User: The target is Immunity protein 51 from Pseudomonadota.

Target sequence: MAISLFCYSSHAAEDVEGILDLLSVRHREFFAGKFLLSSVDDLEGAATCSDSISLEIALEHGMRASCFFLIYLNDKSAAGLLPKVETIIKNALGDSNVLILFNNEERR

Starting binder: GIKLTVEEHNGVFMFRSEKGKTVTAVPLPSEDKPVYQFTLKGKEKEVTINPENFTEELIEAAKELLQ

Predicted structure:
Amino acid sequence: MAISLFCYSSHAAEDVEGILDLLSVRHREFFAGKFLLSSVDDLEGAATCSDSISLEIALEHGMRASCFFLIYLNDKSAAGLLPKVETIIKNALGDSNVLILFNNEERR
Amino acid sequence: GIKLTVEEHNGVFMFRSEKGKTVTAVPLPSEDKPVYQFTLKGKEKEVTINPENFTEELIEAAKELLQ
């Protein structure tokens, strides 16, 4: 089973990209092979012209998202570390500024 | 049939039905043909996609989960 954390944030995509770059270095034990971070997708540009599924999903969970990124479980033996990764992300972005959905479905 | 809207972000596909259900397809590592894991509300399946009929096979896989 593939496991991904779908992360929506109310912060600007540029700010999140910078924070994730710092986290990748600071927490290499997680992000150098166990978990992979995607690039950050800017949702504000896409929303100006049409409806967006990503924006609707985030709104359904109470967030006006400005960006989106994935955390992919690359090494299945590291699945037990998911809660630590979630905590790292929430601490870095602010608990109220990030929405984490397990496989885009279950709020974590 | 089922009508879907489709959106792609960072290689991930999202499919939304008229009833508001969302299927997500995440790419998996593969050496030959593209492989995606499709998920909907705890249901999941891995699908190998024929690149010659890429879009239709993605849509068809999403529709199967929605049934």

Every structure and binding outcome here comes from prediction, not measurement.

The first variant puts glutamine in place of Thr5, valine in place of Pro34 and glutamine in place of Glu44. Thr5 grazes target Ile53, Pro34 has no steady contact, and Glu44 rests on target Met1. What is the expected outcome?

Advisor: Binding is likely improved, making this the working design. Gln5 packs against target Ile53, Val34 makes no lasting contact, and Gln44 only brushes the target. Glutamine's longer reach at position 5 may help, though its effect is not isolated.

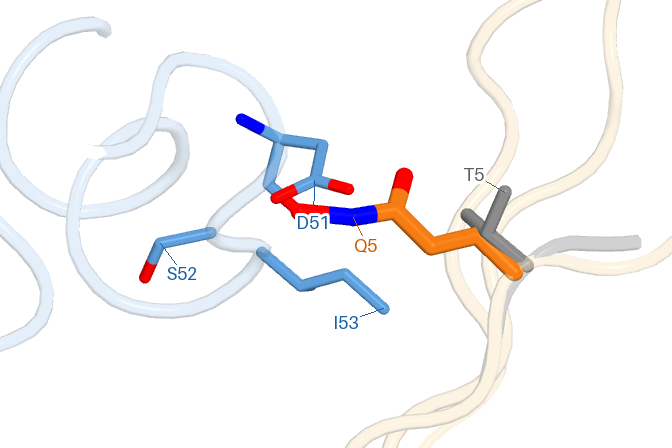
Glutamine (orange) in place of Thr5 (gray), beside target Asp51, Ser52 and Ile53 (blue). Each close-up shows one of several predicted models, with close polar atoms joined by dashes; the text counts only contacts that most of the models share.

User: Met14 lies against target Phe6, Ile53, Ser54 and Phe68, and Leu28 against target Ala2. Would phenylalanine in place of Met14 and valine in place of Leu28 tighten or loosen the grip?

Advisor: Loosen it greatly, the prediction says, leaving no reliable pose. A rigid ring may not fit where flexible methionine does.

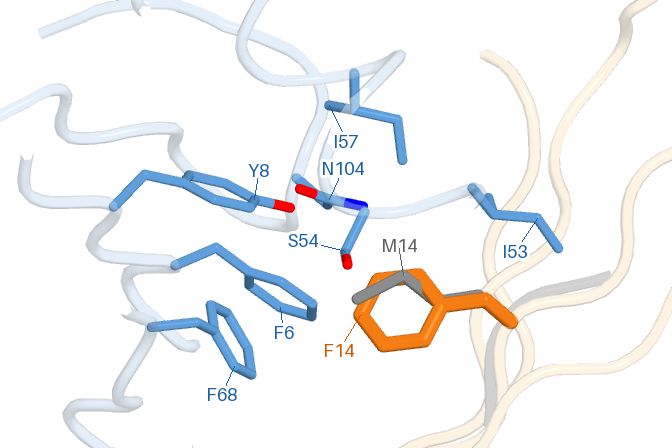
Phenylalanine in place of Met14, near target Phe6, Ile53 and Phe68.

User: Leu28 and Gln37 touch target Ala2, and Gln37 hydrogen-bonds to its backbone. Is binding tighter with phenylalanine in place of Leu28 and leucine in place of Gln37?

Advisor: No; predicted binding is weaker. Both still touch target Ala2, but leucine's side chain cannot hydrogen-bond, which may explain the loss.

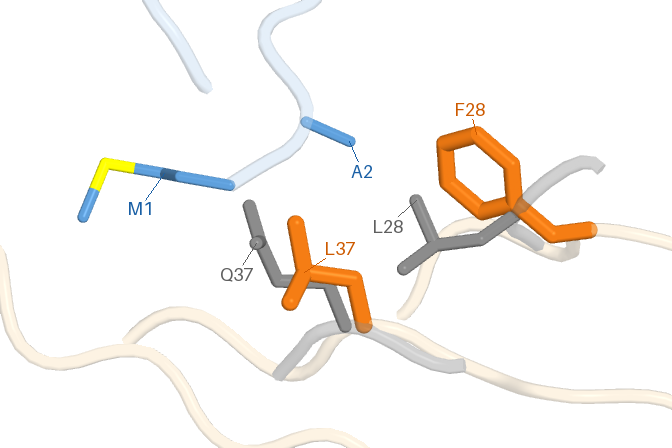
Leucine in place of Gln37 and phenylalanine in place of Leu28, near target Met1 and Ala2.

User: Rate proline in place of Arg16 and valine in place of Leu40 for affinity. Arg16 touches target Ile53 and forms salt bridges with target Glu56 and Glu60; Leu40 grazes target Glu105.

Advisor: Strongly negative, most likely. No dependable pose emerges. Proline removes the positive charge and probably disrupts the binder's second strand.

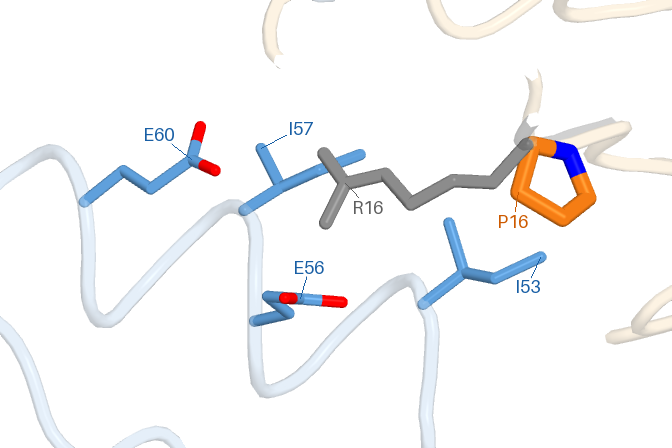
Proline in place of Arg16, near target Ile53, Glu56 and Glu60.

User: What is expected from glutamine in place of Arg16 and tryptophan in place of Gln37, which supply those salt bridges and the bond to target Ala2?

Advisor: Binding is likely much impaired. Gln16 touches target Ile53 and hydrogen-bonds to target Glu56, while Trp37 lies against target Met1 and Ala2. These contacts apparently cannot replace the salt bridges and backbone bond.

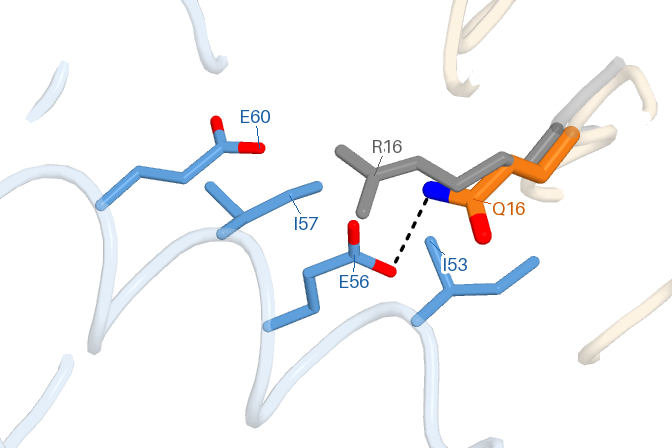
Glutamine in place of Arg16, near target Ile53, Glu56 and Glu60.

User: Would phenylalanine in place of Val6, isoleucine in place of Met14 and lysine in place of Gly42 tighten or loosen the grip? Val6 grazes target Ile53, Met14 covers the hydrophobic patch, and Gly42's backbone bonds to target Glu105.

Advisor: Likely loosen it. Binder Phe6 remains peripheral, Ile14 misses target Ser54 and Phe68, and Lys42 loses the backbone bond. Either loss could matter.

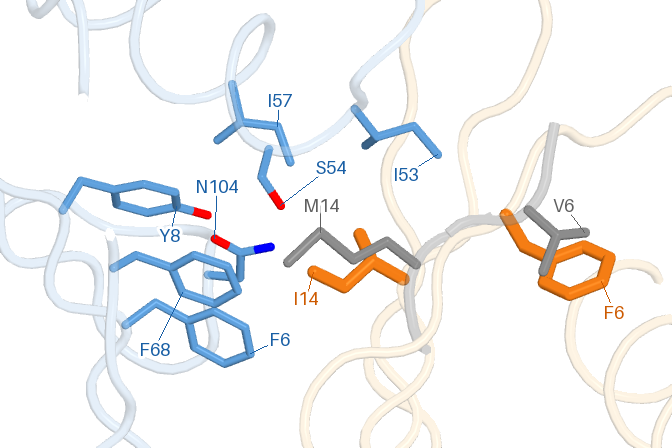
Isoleucine in place of Met14 and phenylalanine in place of Val6, with target Phe6, Ile53 and Phe68.

User: Val26 meets target Phe6 and Tyr72, while Gly42 holds target Glu105. Is binding tighter with tyrosine in place of Val26 and arginine in place of Gly42?

Advisor: No; it is predicted to be far weaker, with no trustworthy pose. Tyrosine may crowd the target's rings, and the loop may need glycine's flexibility.

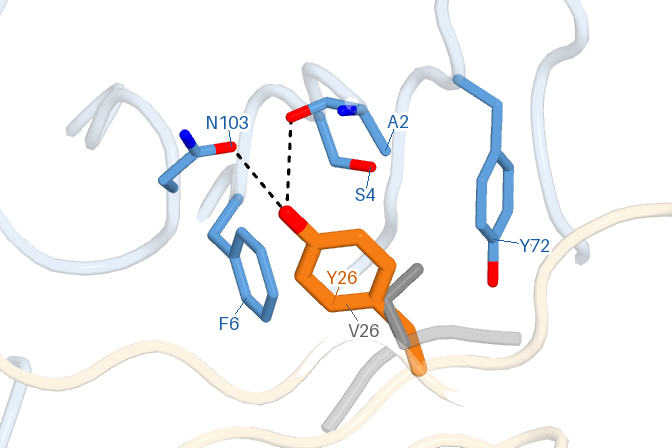
Tyrosine in place of Val26, near target Phe6 and Tyr72.

User: Rate valine in place of Leu28, which touches target Ala2, with phenylalanine in place of Leu40, which grazes target Glu105.

Advisor: Positive, most likely, and this becomes the working design. Both new residues only skim those partners, but Gln37 now reaches target Met1 and Thr39 meets target Glu105. The benefit may be indirect.

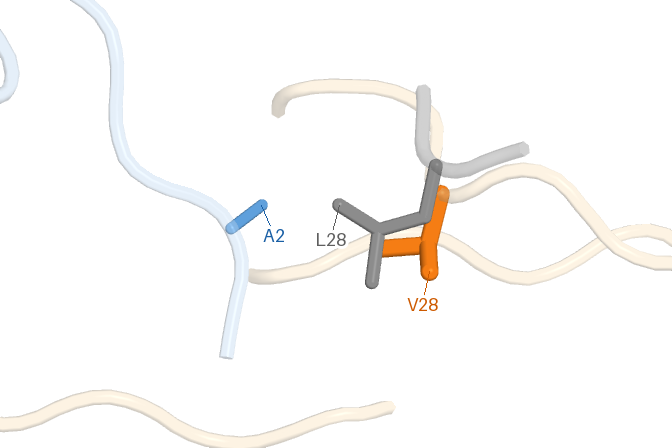
Valine in place of Leu28, near target Ala2.

User: Report the expected outcome of glutamine in place of Lys21, isoleucine in place of Thr22 and valine in place of Thr39. Lys21 has no steady contact, Thr22 skims target Ile53, Ile57 and Glu105, and Thr39 touches that glutamate.

Advisor: Likely comparable, so the working design stays. Ile22 packs against target Ile53 and Ile57, and Val39 against target Asn103 and Glu105. Losses may offset this, including Arg16's bridge to target Glu60 and Gln37's bond to target Ala2.

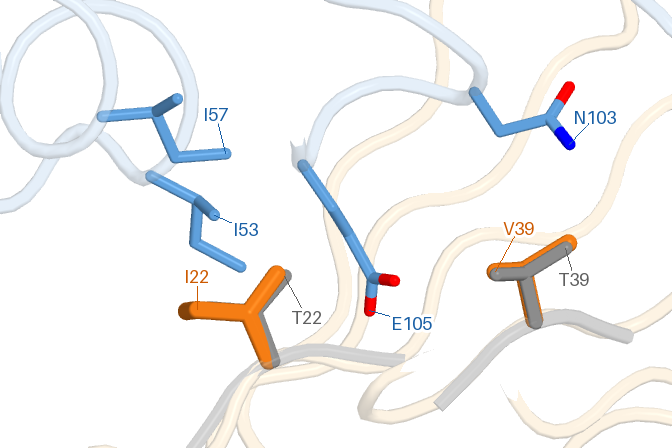
Isoleucine in place of Thr22 and valine in place of Thr39, with target Ile53, Ile57, Asn103 and Glu105.

User: Glu7 hydrogen-bonds to target Ile53 and Ser54, and Arg16 pairs with target Glu60. Would arginine in place of Glu7 and lysine in place of Arg16 tighten or loosen the grip?

Advisor: Loosen it sharply, by prediction, with no settled pose. Glu7 probably accepts hydrogen bonds from the target's backbone, a role arginine's side chain cannot fill.

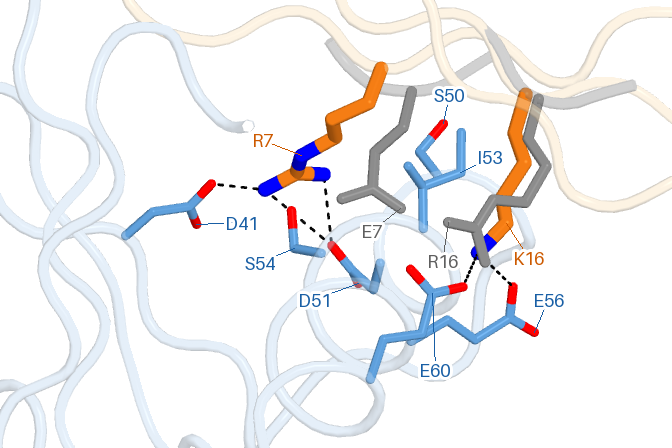
Arginine in place of Glu7 and lysine in place of Arg16, with target Ile53, Ser54, Glu56 and Glu60.

User: Is binding tighter with valine in place of Gln5, serine in place of Arg16 and arginine in place of Gly42? The current residues bond to target Asp51, Glu60 and Glu105, respectively.

Advisor: No; computed binding is far weaker. Val5 grazes target Ile53 and Ser16 still touches it, but all those polar links disappear, plausibly explaining the drop.

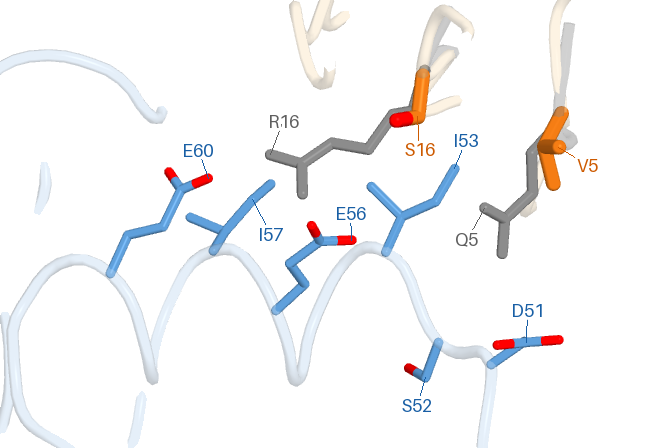
Serine in place of Arg16 and valine in place of Gln5, with target Asp51, Ile53 and Glu60.

User: Rate glutamine in place of Glu7 and glutamate in place of Phe15. Glu7 bonds to target Ile53 and Ser54, while Phe15 only brushes that isoleucine.

Advisor: Strongly negative, most likely. Gln7 bonds to the backbone of target Asp51 and Ile53 but loses target Ser54. Glu15 hardly contacts the target, though losing phenylalanine could destabilize the binder's fold.

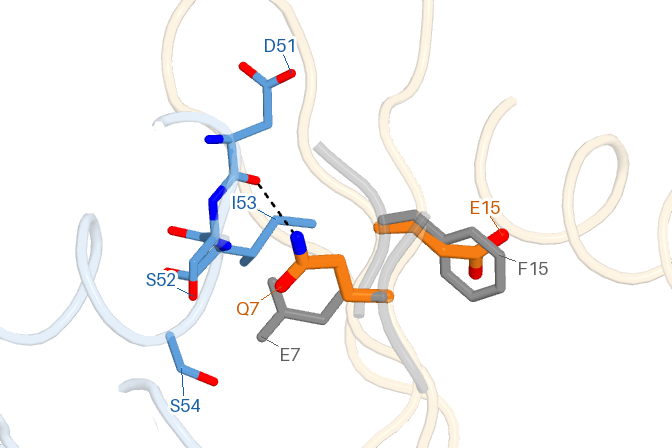
Glutamine in place of Glu7 and glutamate in place of Phe15, with target Asp51, Ile53 and Ser54.

User: Val12 touches target Phe6, and Thr39 target Glu105. What is expected from aspartate in place of Val12 and arginine in place of Thr39?

Advisor: Binding is likely severely impaired, and the pose is uncertain. Burying aspartate's charge against a hydrophobic surface may be costly.

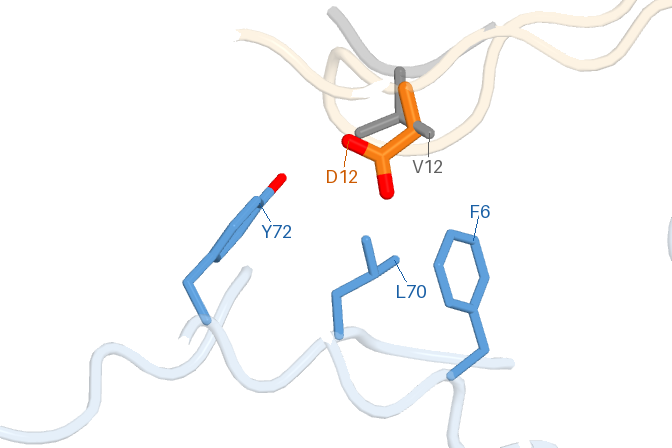
Aspartate in place of Val12, overlaid on the earlier design's pose near target Phe6, Leu70 and Tyr72.

User: Would methionine in place of Gln5 and tyrosine in place of Val12 tighten or loosen the grip? Gln5 bonds to target Asp51's backbone, and Val12 rests on target Phe6.

Advisor: Likely loosen it. Met5 touches target Asp51 and Ile53 without the hydrogen bond, and Tyr12 trades target Phe6 for Leu70. Either change could be responsible.

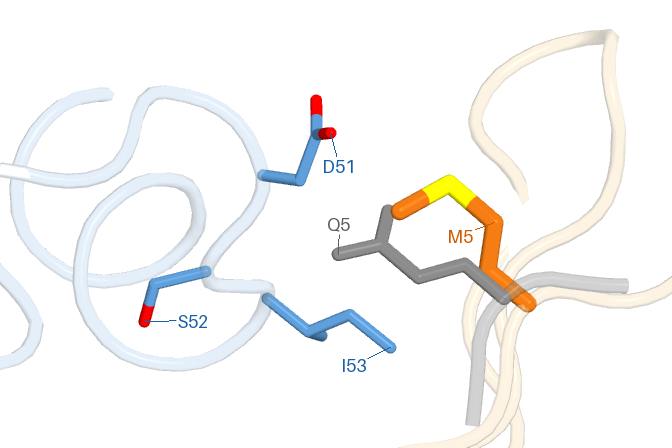
Methionine in place of Gln5, near target Asp51, Ser52 and Ile53.

User: Is binding tighter with valine in place of Arg16, glutamate in place of Gln44 and arginine in place of Glu46? Arg16 contacts target Ile53 and Glu60; the others skim target Met1.

Advisor: No; it is predicted to be far weaker, without a reliable pose. Losing arginine beside the target's acidic helix is again a plausible cause.

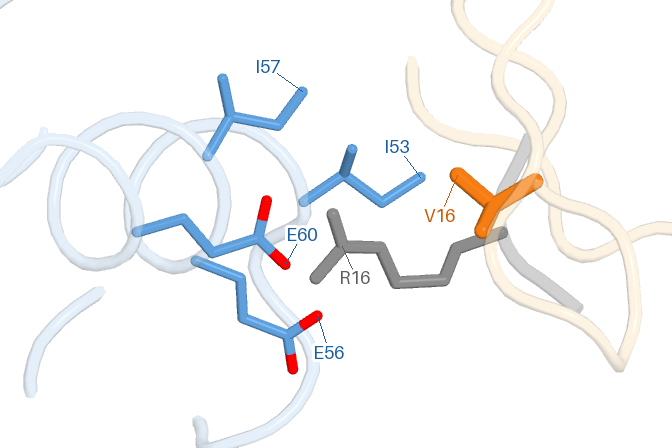
Valine in place of Arg16, near target Ile53, Glu56 and Glu60.

User: Rate the reversions threonine in place of Gln5 and leucine in place of Phe40. Gln5 contacts target Asp51 and Ile53, and Phe40 grazes target Glu105.

Advisor: Negative, most likely. Leu40 keeps that faint contact, while Thr5 loses the bond to target Asp51 and only skims target Ile53. This suggests glutamine's reach matters, without isolating it.

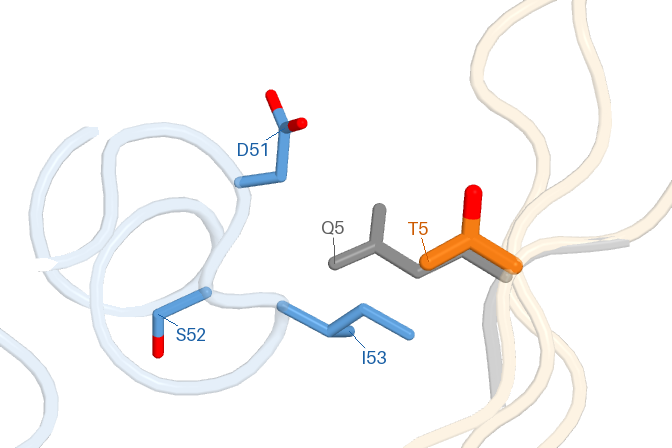
Threonine in place of Gln5, near target Asp51, Ser52 and Ile53.

User: Report the expected outcome of isoleucine in place of Thr22 and asparagine in place of Gln37. Thr22 skims target Ile53, Ile57 and Glu105; Gln37 touches target Met1 and bonds to target Ala2.

Advisor: Likely improved, so both mutations join the working design. Ile22 packs against both target isoleucines, and Asn37 touches target Ala2 without the bond. Arg16 shifts its bridge from target Glu60 to Glu56 and bonds to target Asp51's backbone. Hydrophobic packing may help, but Ile22 brought no net gain with different companions earlier, so it cannot take sole credit.

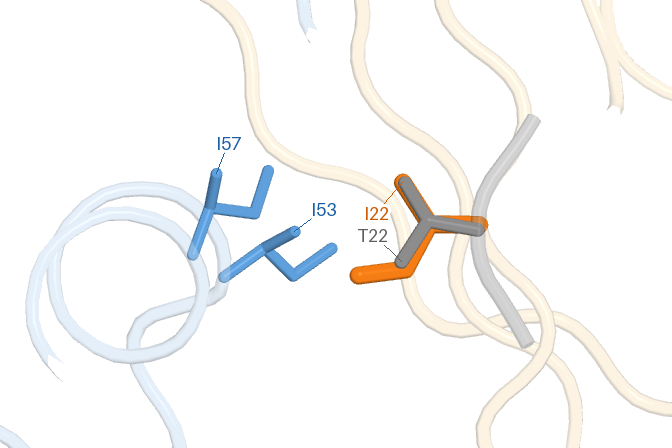
Isoleucine in place of Thr22, near target Ile53 and Ile57.

User: Glu7 bonds to target Ile53 and Ser54, and Asn10 to target Ser39 and Asp41. Would methionine in place of Glu7 and arginine in place of Asn10 tighten or loosen the grip?

Advisor: Loosen it greatly, the prediction says, with no clear pose. Methionine cannot reproduce glutamate's hydrogen bonds, and arginine may be too long to preserve asparagine's.

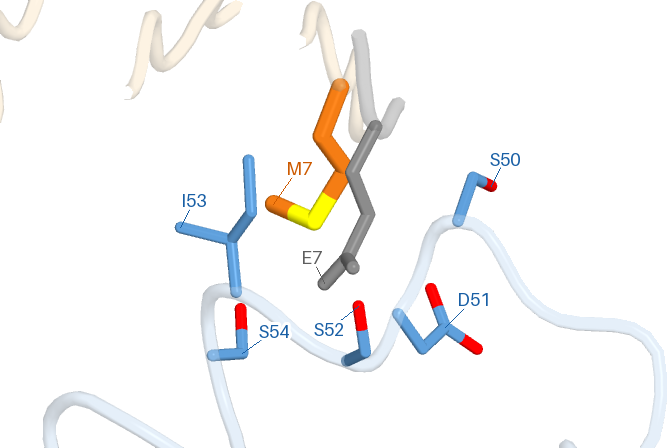
Methionine in place of Glu7, near target Ser52, Ile53 and Ser54.

User: Which design is best overall?

Advisor: The working design carrying Gln5, Ile22, Val28, Val34, Asn37, Phe40 and Gln44, which is predicted to bind far better than the start.

Final binder: GIKLQVEEHNGVFMFRSEKGKIVTAVPVPSEDKVVYNFTFKGKQKEVTINPENFTEELIEAAKELLQ

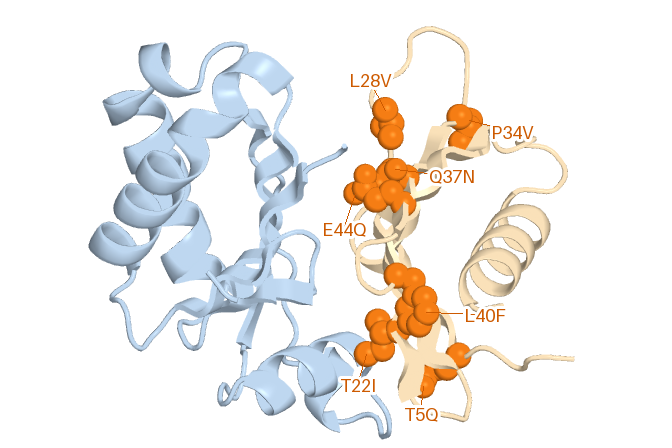
The final complex, with the target pale blue, the binder pale orange and side chains changed from the start as orange spheres.

User: What does this target want from a binder?

Advisor: The predictions favor a hydrophobic center with polar edges. Binder Val12, Met14, Thr24 and Val26 cover target Phe6 with small or flexible side chains, Met14 also reaches target Ile53 and Phe68, and Ile22 meets target Ile53 and Ile57.

Around them, hydrogen bonds join Gln5 to target Asp51, Glu7 to target Ile53 and Ser54, His9 and Asn10 to target Asp41, and Gln44 to target Ala2. Arg16 offers a positive charge to the acidic helix, and the backbone of Lys41 and Gly42 holds target Glu105.

The predictions disfavor aromatic rings at binder positions 12, 14 and 26, aspartate at 12, and replacing Gln5, Glu7, Arg16 or Gly42. Because mutations always come in combination here, these individual preferences remain inferences.